# Substitutions at the interface between a nanobody and an anti-sigma F factor antagonist

The target is the anti-sigma F factor antagonist from Anaeromonas, or possibly one domain of it. The site is largely helical and combines small and hydrophobic residues with several charged side chains. The binder is a nanobody (VHH) of 123 residues.

Target sequence: MKFNNQKNTLFVDLNGELDHHNAQKIREKIDSHINENGYKNISLNLQGLNFMDSSGIGLIMGRYKLVNELGGTVFLTNVNPRVAKILDMSGIHKLVDVYDSEEEVLQHL

Starting nanobody sequence: QVQLVESGGGLAQAGGSLRLSCAASGRTSSIVVVAWFRQPPGKEREFVAAGFVLLDNTYYADSVKGRFTISRDNAKNTVYLQMNSLKPEDTAVYYCAAWDGYPTSDPGYYDYWGQGTQVTVSS

In silico complex, binder last:
């Protein structure tokens, strides 16, 4: 899991699986970065994910609610077809913005 | 910093209906999931239903599936439990609970709890 920042946005590279076994640790690391630096937006790069369950949906929505208080949003990028199906079934795409790449997120910002 | 207040409990006849409300106040950004639990007389607290506050994903205990429906009004920060086809076995104190994780039947995960509302179903 890698972190980067640009234009008041925390960029996070997620890899492997996002499930109830690791969602808490991932959440804690993201929240620590936000608390220390106060980012307005979060961009999650899902290219490295091969699985996600309801705890991953909860993680995304919780980060959305957190930054939405500051007038910001959550971006999802590089969503593969398997993860895209999970996102579509959950309906979370109605809350967060999906882009093909982090470059597109940066151009939007 | 989050407060949950249940309402809508009371007495119902078997086969009847009640609608419970769970109103949230304070820092509601900390709420991702709301669940309903119940504690029947002399028994342990048990799971009833759960859902995400901003998504349509809902989960039910087998004993209430098809009879109870969880829903929400996000403008009011309120989650509902519609209870239809009530049975005497549904008699319990009903609690709403919330946290920033995912829907689960394990009450130990939930950080915030209401004080409960009594539901009594007579035969």
């Amino acid at each position: 899991m890698k972190f980067n920042n640009q234009k008041n946005t925390l960029f996070v590279d997620l890899n492997g699986e996002l499930d109830h076994h690791n969602a808490q640790k991932i959440r804690e690391k993201i929240d620590s970065h936000i608390n220390e630096n106060g980012y307005k937006n979060i961009s999650l790069n899902l290219q490295g994910l091969n699985f996600m369950d309801s705890s991953g949906i909860g993680l995304i929505m919780g980060r959305y609610k957190l930054v939405n208080e500051l007038g910001g949003t959550v971006f999802l990028t590089n969503v593969n077809p398997r993860v895209a199906k999970i996102l579509d079934m959950s309906g979370i795409h109605k809350l967060v913005d999906v882009y093909d790449s982090e470059e597109e997120v940066l151009q939007h910002l | 910093q989050v407060q949950l207040v249940e309402s809508g409990g009371g007495l119902a006849q078997a086969g009847g209906s009640l609608r419970l409300s769970c109103a949230a106040s304070g820092r509601t950004s900390s709420i991702v999931v709301v669940a309903w639990f119940r504690q029947p007389p002399g028994k342990e607290r048990e799971f009833v239903a759960a859902g995400f506050v901003l998504l349509d994903n809902t989960y039910y205990a087998d004993s209430v599936k098809g009879r109870f429906t969880i829903s929400r009004d996000n403008a009011k920060n309120t989650v509902y439990l519609q209870m239809n086809s009530l049975k005497p076995e549904d008699t319990a104190v009903y609690y709403c609970a919330a946290w920033d994780g995912y829907p689960t039947s394990d009450p130990g995960y939930y950080d915030y709890w209401g004080q409960g509302t009594q539901v009594t179903v007579s035969s």

Residues are numbered sequentially along each chain, not by an antibody scheme. Each round makes one substitution in the parent sequence, meaning the best design so far. All structures and outcomes described here are computational predictions assessed at the interface, and none is measured.

## Round 1. G to Q at position 101

Predicted affinity goes down with G to Q at position 101, in CDR3. The original glycine only grazes target G58, and glutamine extends toward target A23, Q24 and R27 without settling against any of them. A flexible polar side chain probably costs freedom of motion and hydration here while returning little packing. The starting design remains the parent sequence.

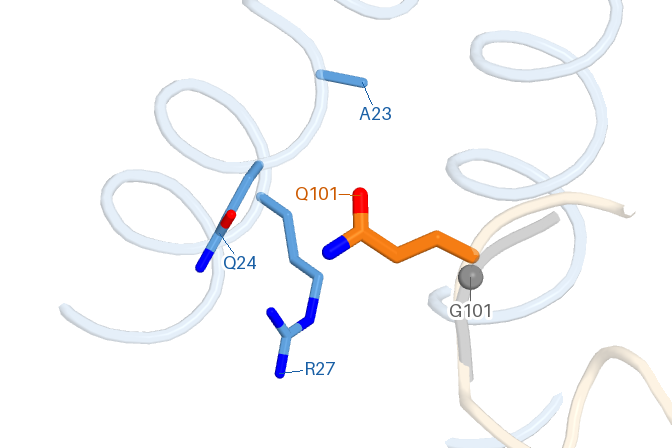
G to Q at position 101, with the old side chain in gray, the new one in orange, and target A23, Q24 and R27 in blue. The close-ups each come from a single predicted structure, whose polar contacts are dashed; the text follows the consensus of the predictions, so the two can differ.

## Round 2. G to L at position 101

When binding is examined for G to L at position 101, the predicted result is a gain over the parent sequence. Leucine rests against target A23, Q24 and L59, where glycine offers almost nothing. Burying this hydrophobic side chain appears to outweigh a lost contact between binder V32 and target G58. L101 is carried forward.

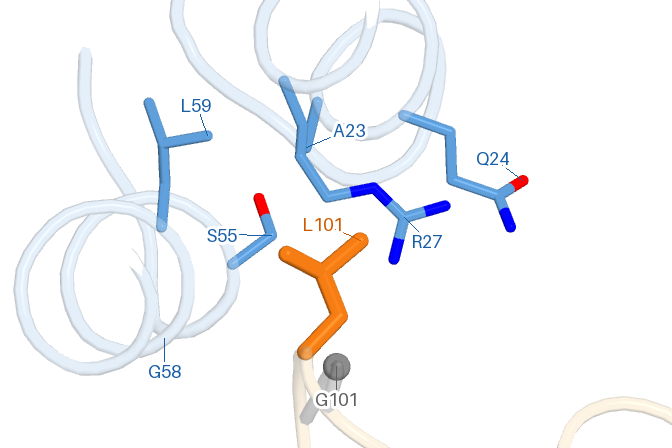
G to L at position 101, shown with target A23, Q24, R27, S55, G58 and L59.

## Round 3. T to V at position 28

What T to V at position 28 produces is essentially unaltered predicted binding. This CDR1 residue makes a backbone hydrogen bond to target K65 in both versions, which suggests that the threonine hydroxyl is dispensable. Elsewhere, binder V32 regains target G58, while binder D100 approaches the like-charged target D31. The parent sequence keeps T28.

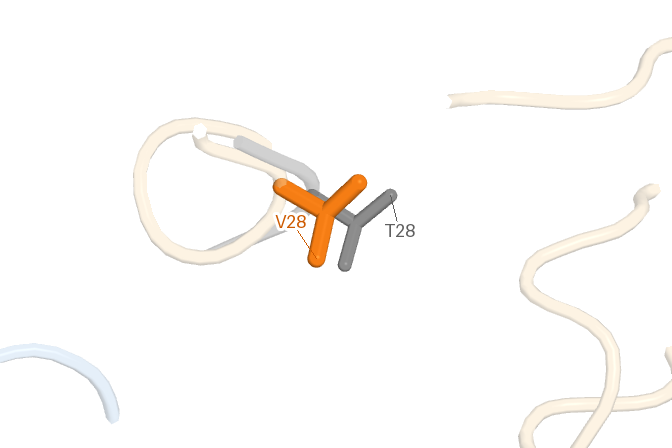
T to V at position 28, with no target residue near enough to be drawn.

## Round 4. L to M at position 101

With L to M at position 101, modelled binding comes out weaker than for the parent sequence. Methionine keeps target A23 and reaches R27, but gives up Q24 and L59. Binder L54 also parts from target Y64, and a new salt bridge between binder D100 and target R63 does not compensate. The flexible, unbranched chain may fill this space less firmly than leucine, which is retained.

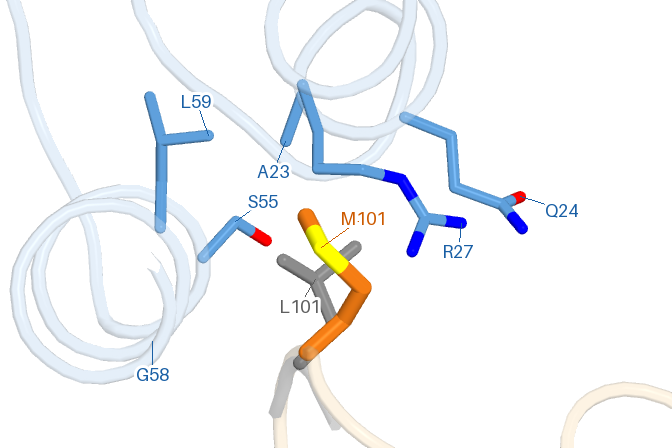
L to M at position 101, beside target A23, Q24, R27 and L59.

## Round 5. F to L at position 52

Predicted affinity falls with F to L at position 52, in CDR2. The phenylalanine ring lies across target S54, I57, G58 and M61, whereas leucine reaches only M61. Because target G58 has no side chain, it leaves a shallow patch that a flat ring probably covers better. Binder L55 also loses target S90, and contacts gained elsewhere do not make up the difference. F52 stays.

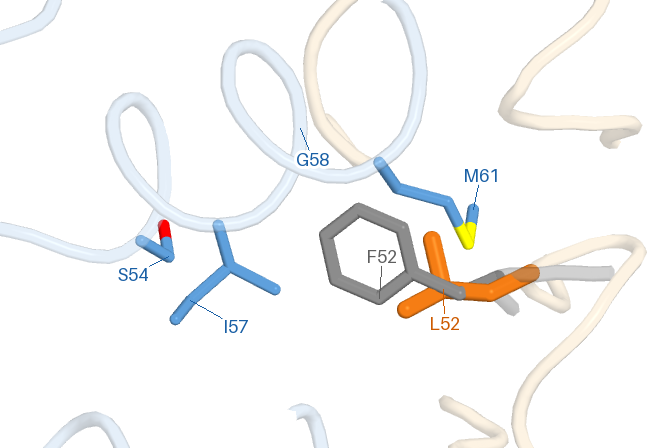
F to L at position 52, facing target S54, I57, G58 and M61.

## Round 6. L to E at position 54

For L to E at position 54, in CDR2, the computed result is parity with the parent sequence. Leucine sits among target M61, Y64, K65 and L95. Glutamate keeps only the packing against M61 but forms a salt bridge with K65, and binder D100 forms another with target R63. These charge pairs may offset the reduced packing and the lost hydrogen bond from binder T28 to target K65. The substitution is not adopted.

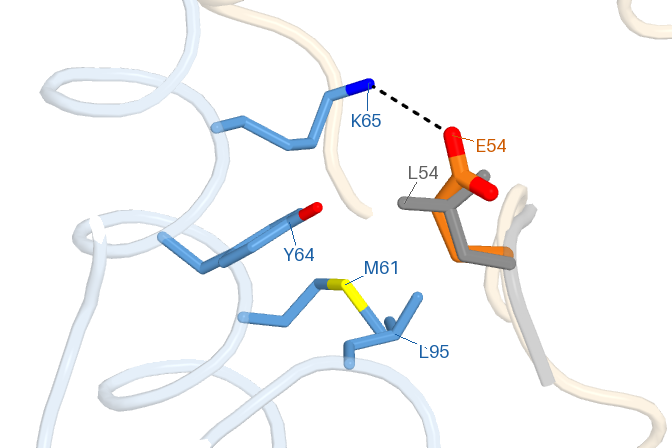
L to E at position 54, among target M61, Y64, K65 and L95.

## Round 7. L to M at position 54

L to M at position 54 produces no appreciable change in predicted binding. Methionine preserves the contacts with target M61, K65 and L95, though not with Y64. An adaptable hydrophobic chain of similar size seems able to stand in for leucine, but it brings no advantage, and L54 is kept.

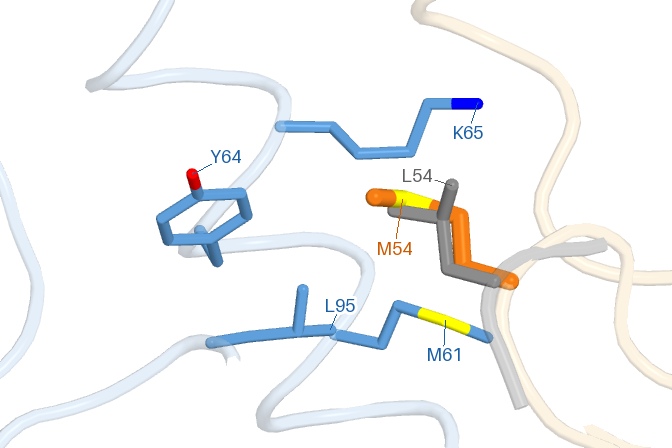
L to M at position 54, shown with target M61, Y64, K65 and L95.

## Round 8. F to W at position 52

With F to W at position 52, predicted binding comes out stronger than for the parent sequence. Tryptophan meets the same target residues as phenylalanine: S54, I57, G58 and M61. In addition, binder V53 now lies against target K65, and binder D100 against target R27. The progression from leucine through phenylalanine to tryptophan suggests that this patch rewards a broad aromatic face. W52 joins L101 in the parent sequence.

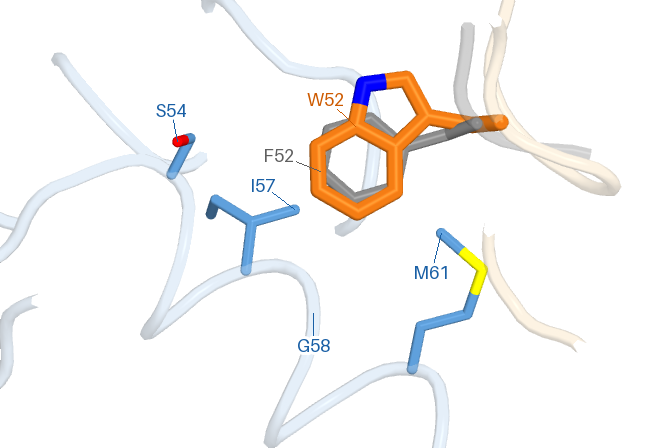
F to W at position 52, beside target S54, I57, G58 and M61.

## Round 9. L to F at position 54

Predicted affinity drops sharply with L to F at position 54. The ring retains target M61 and K65 but loses Y64 and L95. Its CDR2 neighbours suffer too, with W52, V53 and L55 parting from target I57, K65 and G91, respectively. A rigid ring apparently fits poorly in the space leucine occupies and disturbs the loop. The parent sequence is unchanged.

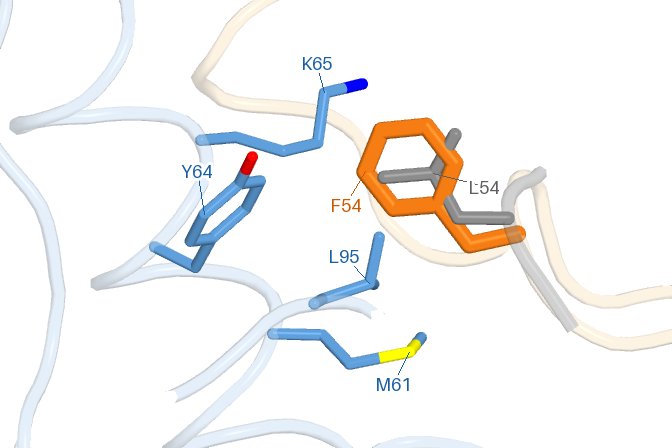
L to F at position 54, facing target M61, Y64, K65 and L95.

## Round 10. Y to V at position 102

When binding is modelled for Y to V at position 102, in CDR3, the result is a loss relative to the parent sequence. Tyrosine spans target H20 and S55, while the shorter valine contacts target S54 and S55. Binder L55 also loses target G91. The loss of aromatic surface and reach is a plausible cause, and Y102 is retained.

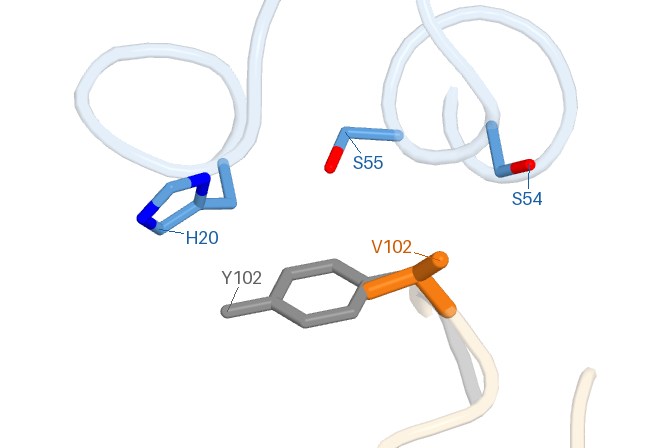
Y to V at position 102, near target H20, S54 and S55.

## Round 11. V to S at position 32

What V to S at position 32 produces is weaker predicted binding. Either residue at this CDR1 position contacts target M61, but a small polar serine is probably a poorer partner for methionine than valine is. Binder V53 and L55 also lose target K65 and G91, respectively, so part of the effect may be indirect. V32 stays.

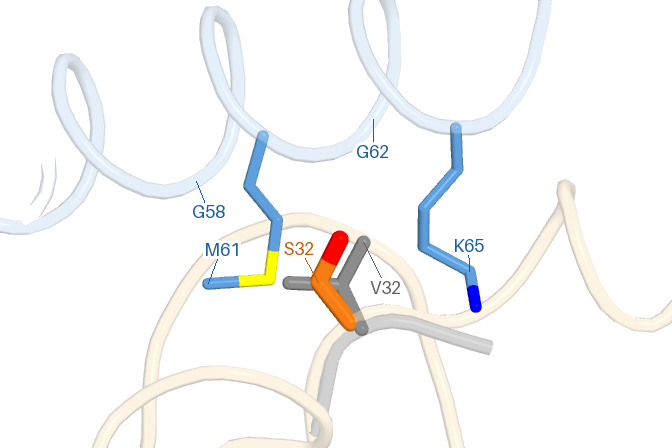
V to S at position 32, shown with target G58, M61, G62 and K65.

## Round 12. L to I at position 54

With L to I at position 54, computed binding comes out far weaker than for the parent sequence. Isoleucine still meets target M61, K65 and L95, missing only Y64. However, target K65 loses its backbone hydrogen bonds with binder T28 and I31, along with its contact with binder V53. The two isomers are alike in size, so branching next to the backbone may be what unsettles this arrangement. Leucine is kept.

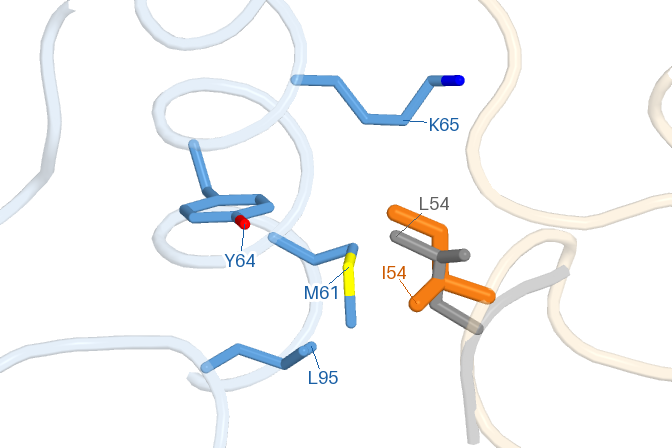
L to I at position 54, among target M61, Y64, K65 and L95.

## Round 13. L to G at position 54

Predicted affinity falls steeply with G in place of L at position 54. Glycine only brushes target M61 and L95, and target K65 again loses its links to binder T28, I31 and V53. This suggests that leucine both supplies hydrophobic packing and helps hold the target lysine against CDR1. The substitution is discarded.

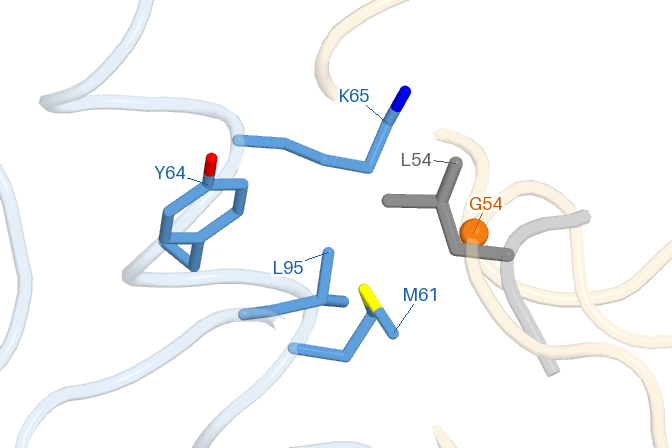
L to G at position 54, beside target M61, Y64, K65 and L95.

## Round 14. V to M at position 32

For V to M at position 32, the predicted result is a large loss of binding relative to the parent sequence. Methionine extends beyond target M61 to G62 and K65, while binder V53 loses target K65 and binder L55 loses target S90 and G91. The longer chain may act as a wedge, gaining its own contacts at the expense of CDR2. V32 is again retained.

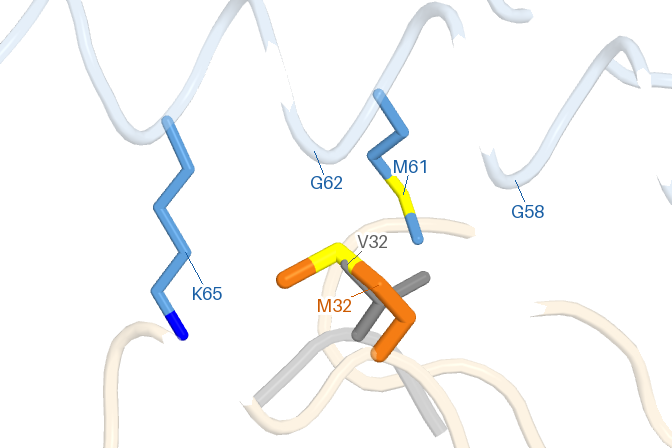
V to M at position 32, facing target G58, M61, G62 and K65.

## Round 15. L to A at position 55

L to A at position 55 produces much weaker predicted binding. This CDR2 leucine nestles against target M61, S90, G91 and I92, whereas alanine scarcely reaches M61 and S90. Shortening the side chain probably leaves a hydrophobic space unfilled, and binder V53 also separates from target K65. The parent sequence keeps L55.

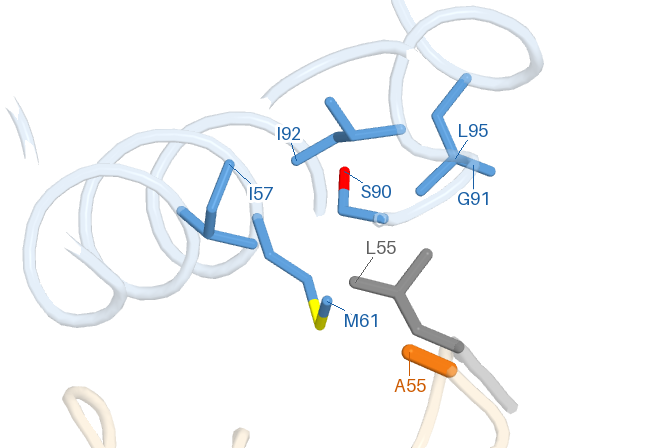
L to A at position 55, shown with target I57, M61, S90, G91, I92 and L95.

## Round 16. L to W at position 101

With L to W at position 101, predicted binding comes out far stronger than for the parent sequence. Tryptophan keeps target A23 and Q24, gives up L59, and adds R27, S55 and G58. It also forms a hydrogen bond to the backbone of target S55, while binder Y102 gains target S54.

Unlike glutamine, leucine or methionine, tryptophan combines a broad, rigid surface with a hydrogen-bond donor. That combination appears to outweigh the contacts lost between binder V53 and target K65, and between binder L55 and target S90 and G91. W101 is carried forward with W52.

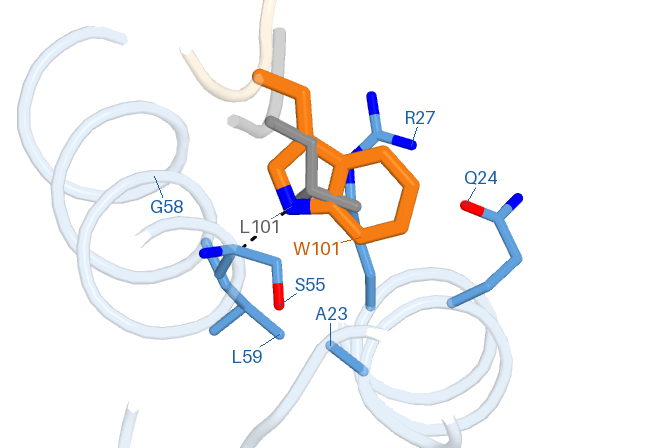
L to W at position 101, among target A23, Q24, R27, S55, G58 and L59.

## Round 17. I to L at position 31

Predicted affinity stays level with I to L at position 31, in CDR1. The backbone hydrogen bond to target K65 persists, consistent with an interaction that does not distinguish between these side chains. A new hydrogen bond from binder N57 to the backbone of target M89 brings no evident benefit. I31 is kept.

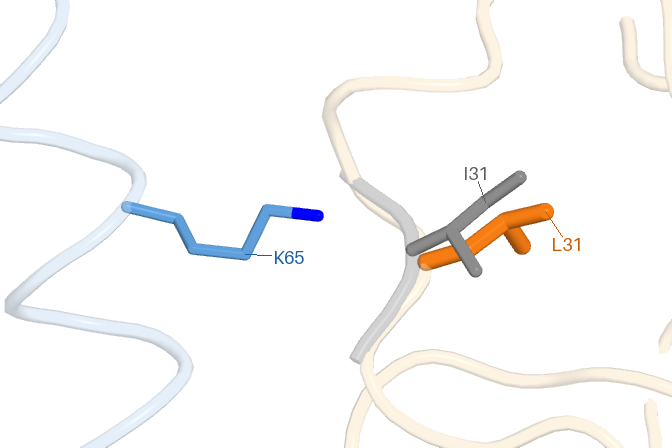
I to L at position 31, beside target K65.

## Round 18. L to W at position 54

When binding is examined for L to W at position 54, the predicted result is a large loss relative to the parent sequence. Like phenylalanine, tryptophan contacts target M61 and K65 but misses Y64 and L95. Packing is also lost between binder W52 and target M61, and between binder S29 and target E69. The ring is probably too bulky for this position, and the substitution is not adopted.

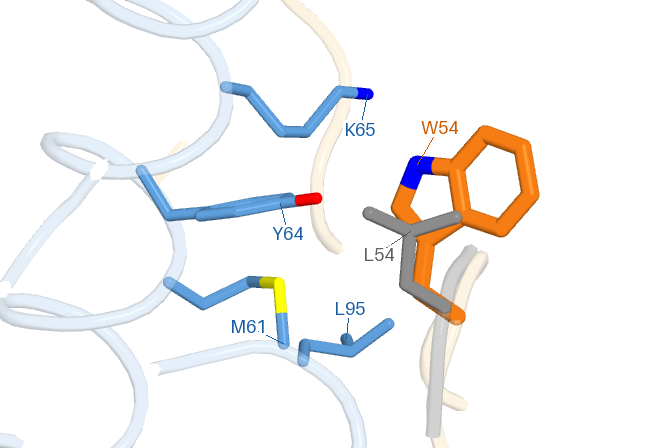
L to W at position 54, shown with target M61, Y64, K65 and L95.

## The final design and what the target favors

The best design carries F to W at position 52 and G to W at position 101. It is predicted to bind far better than the starting nanobody, and its interface is modelled with confidence.

Final nanobody sequence: QVQLVESGGGLAQAGGSLRLSCAASGRTSSIVVVAWFRQPPGKEREFVAAGWVLLDNTYYADSVKGRFTISRDNAKNTVYLQMNSLKPEDTAVYYCAAWDWYPTSDPGYYDYWGQGTQVTVSS

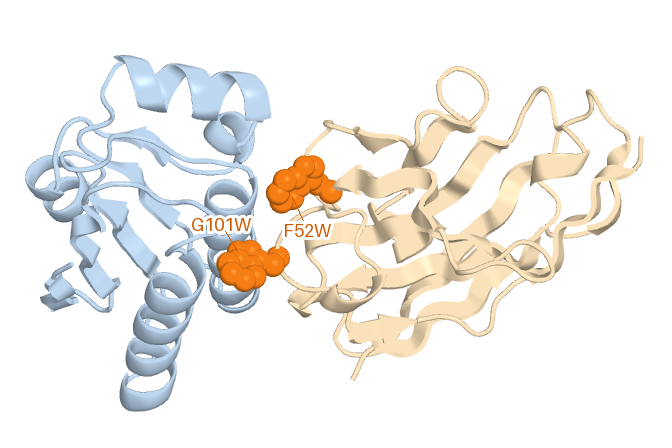
The whole final complex, with the target in pale blue, the binder in pale orange, and the substituted side chains W52 and W101 as orange spheres.

The predictions favor large aromatic side chains over the target's small helical residues. Binder W52 covers target S54, I57, G58 and M61, while binder W101 reaches from target A23, Q24 and R27 to G58 and the backbone of S55. Tyrosine is likewise preferred to valine at binder position 102.

Around target M61, the predictions favor aliphatic side chains of closely matched shape. Binder position 55 prefers leucine to alanine, and position 32 prefers valine to both the polar serine and the longer methionine. Position 54 suits leucine and should avoid aromatic rings, isoleucine and glycine. Methionine and glutamate are tolerated there, although both are tested only before W52 is introduced.

The favored design also preserves its polar contacts: backbone hydrogen bonds from binder T28 and I31 to target K65, a hydrogen bond from binder S29 to target E69, and a salt bridge from binder D100 to target R27. Conservative substitutions at binder positions 28 and 31 make little predicted difference. Overall, the predictions favor adding aromatic surface at positions 52 and 101, keeping the leucines at 54 and 55, and avoiding extra bulk at 32 and 54.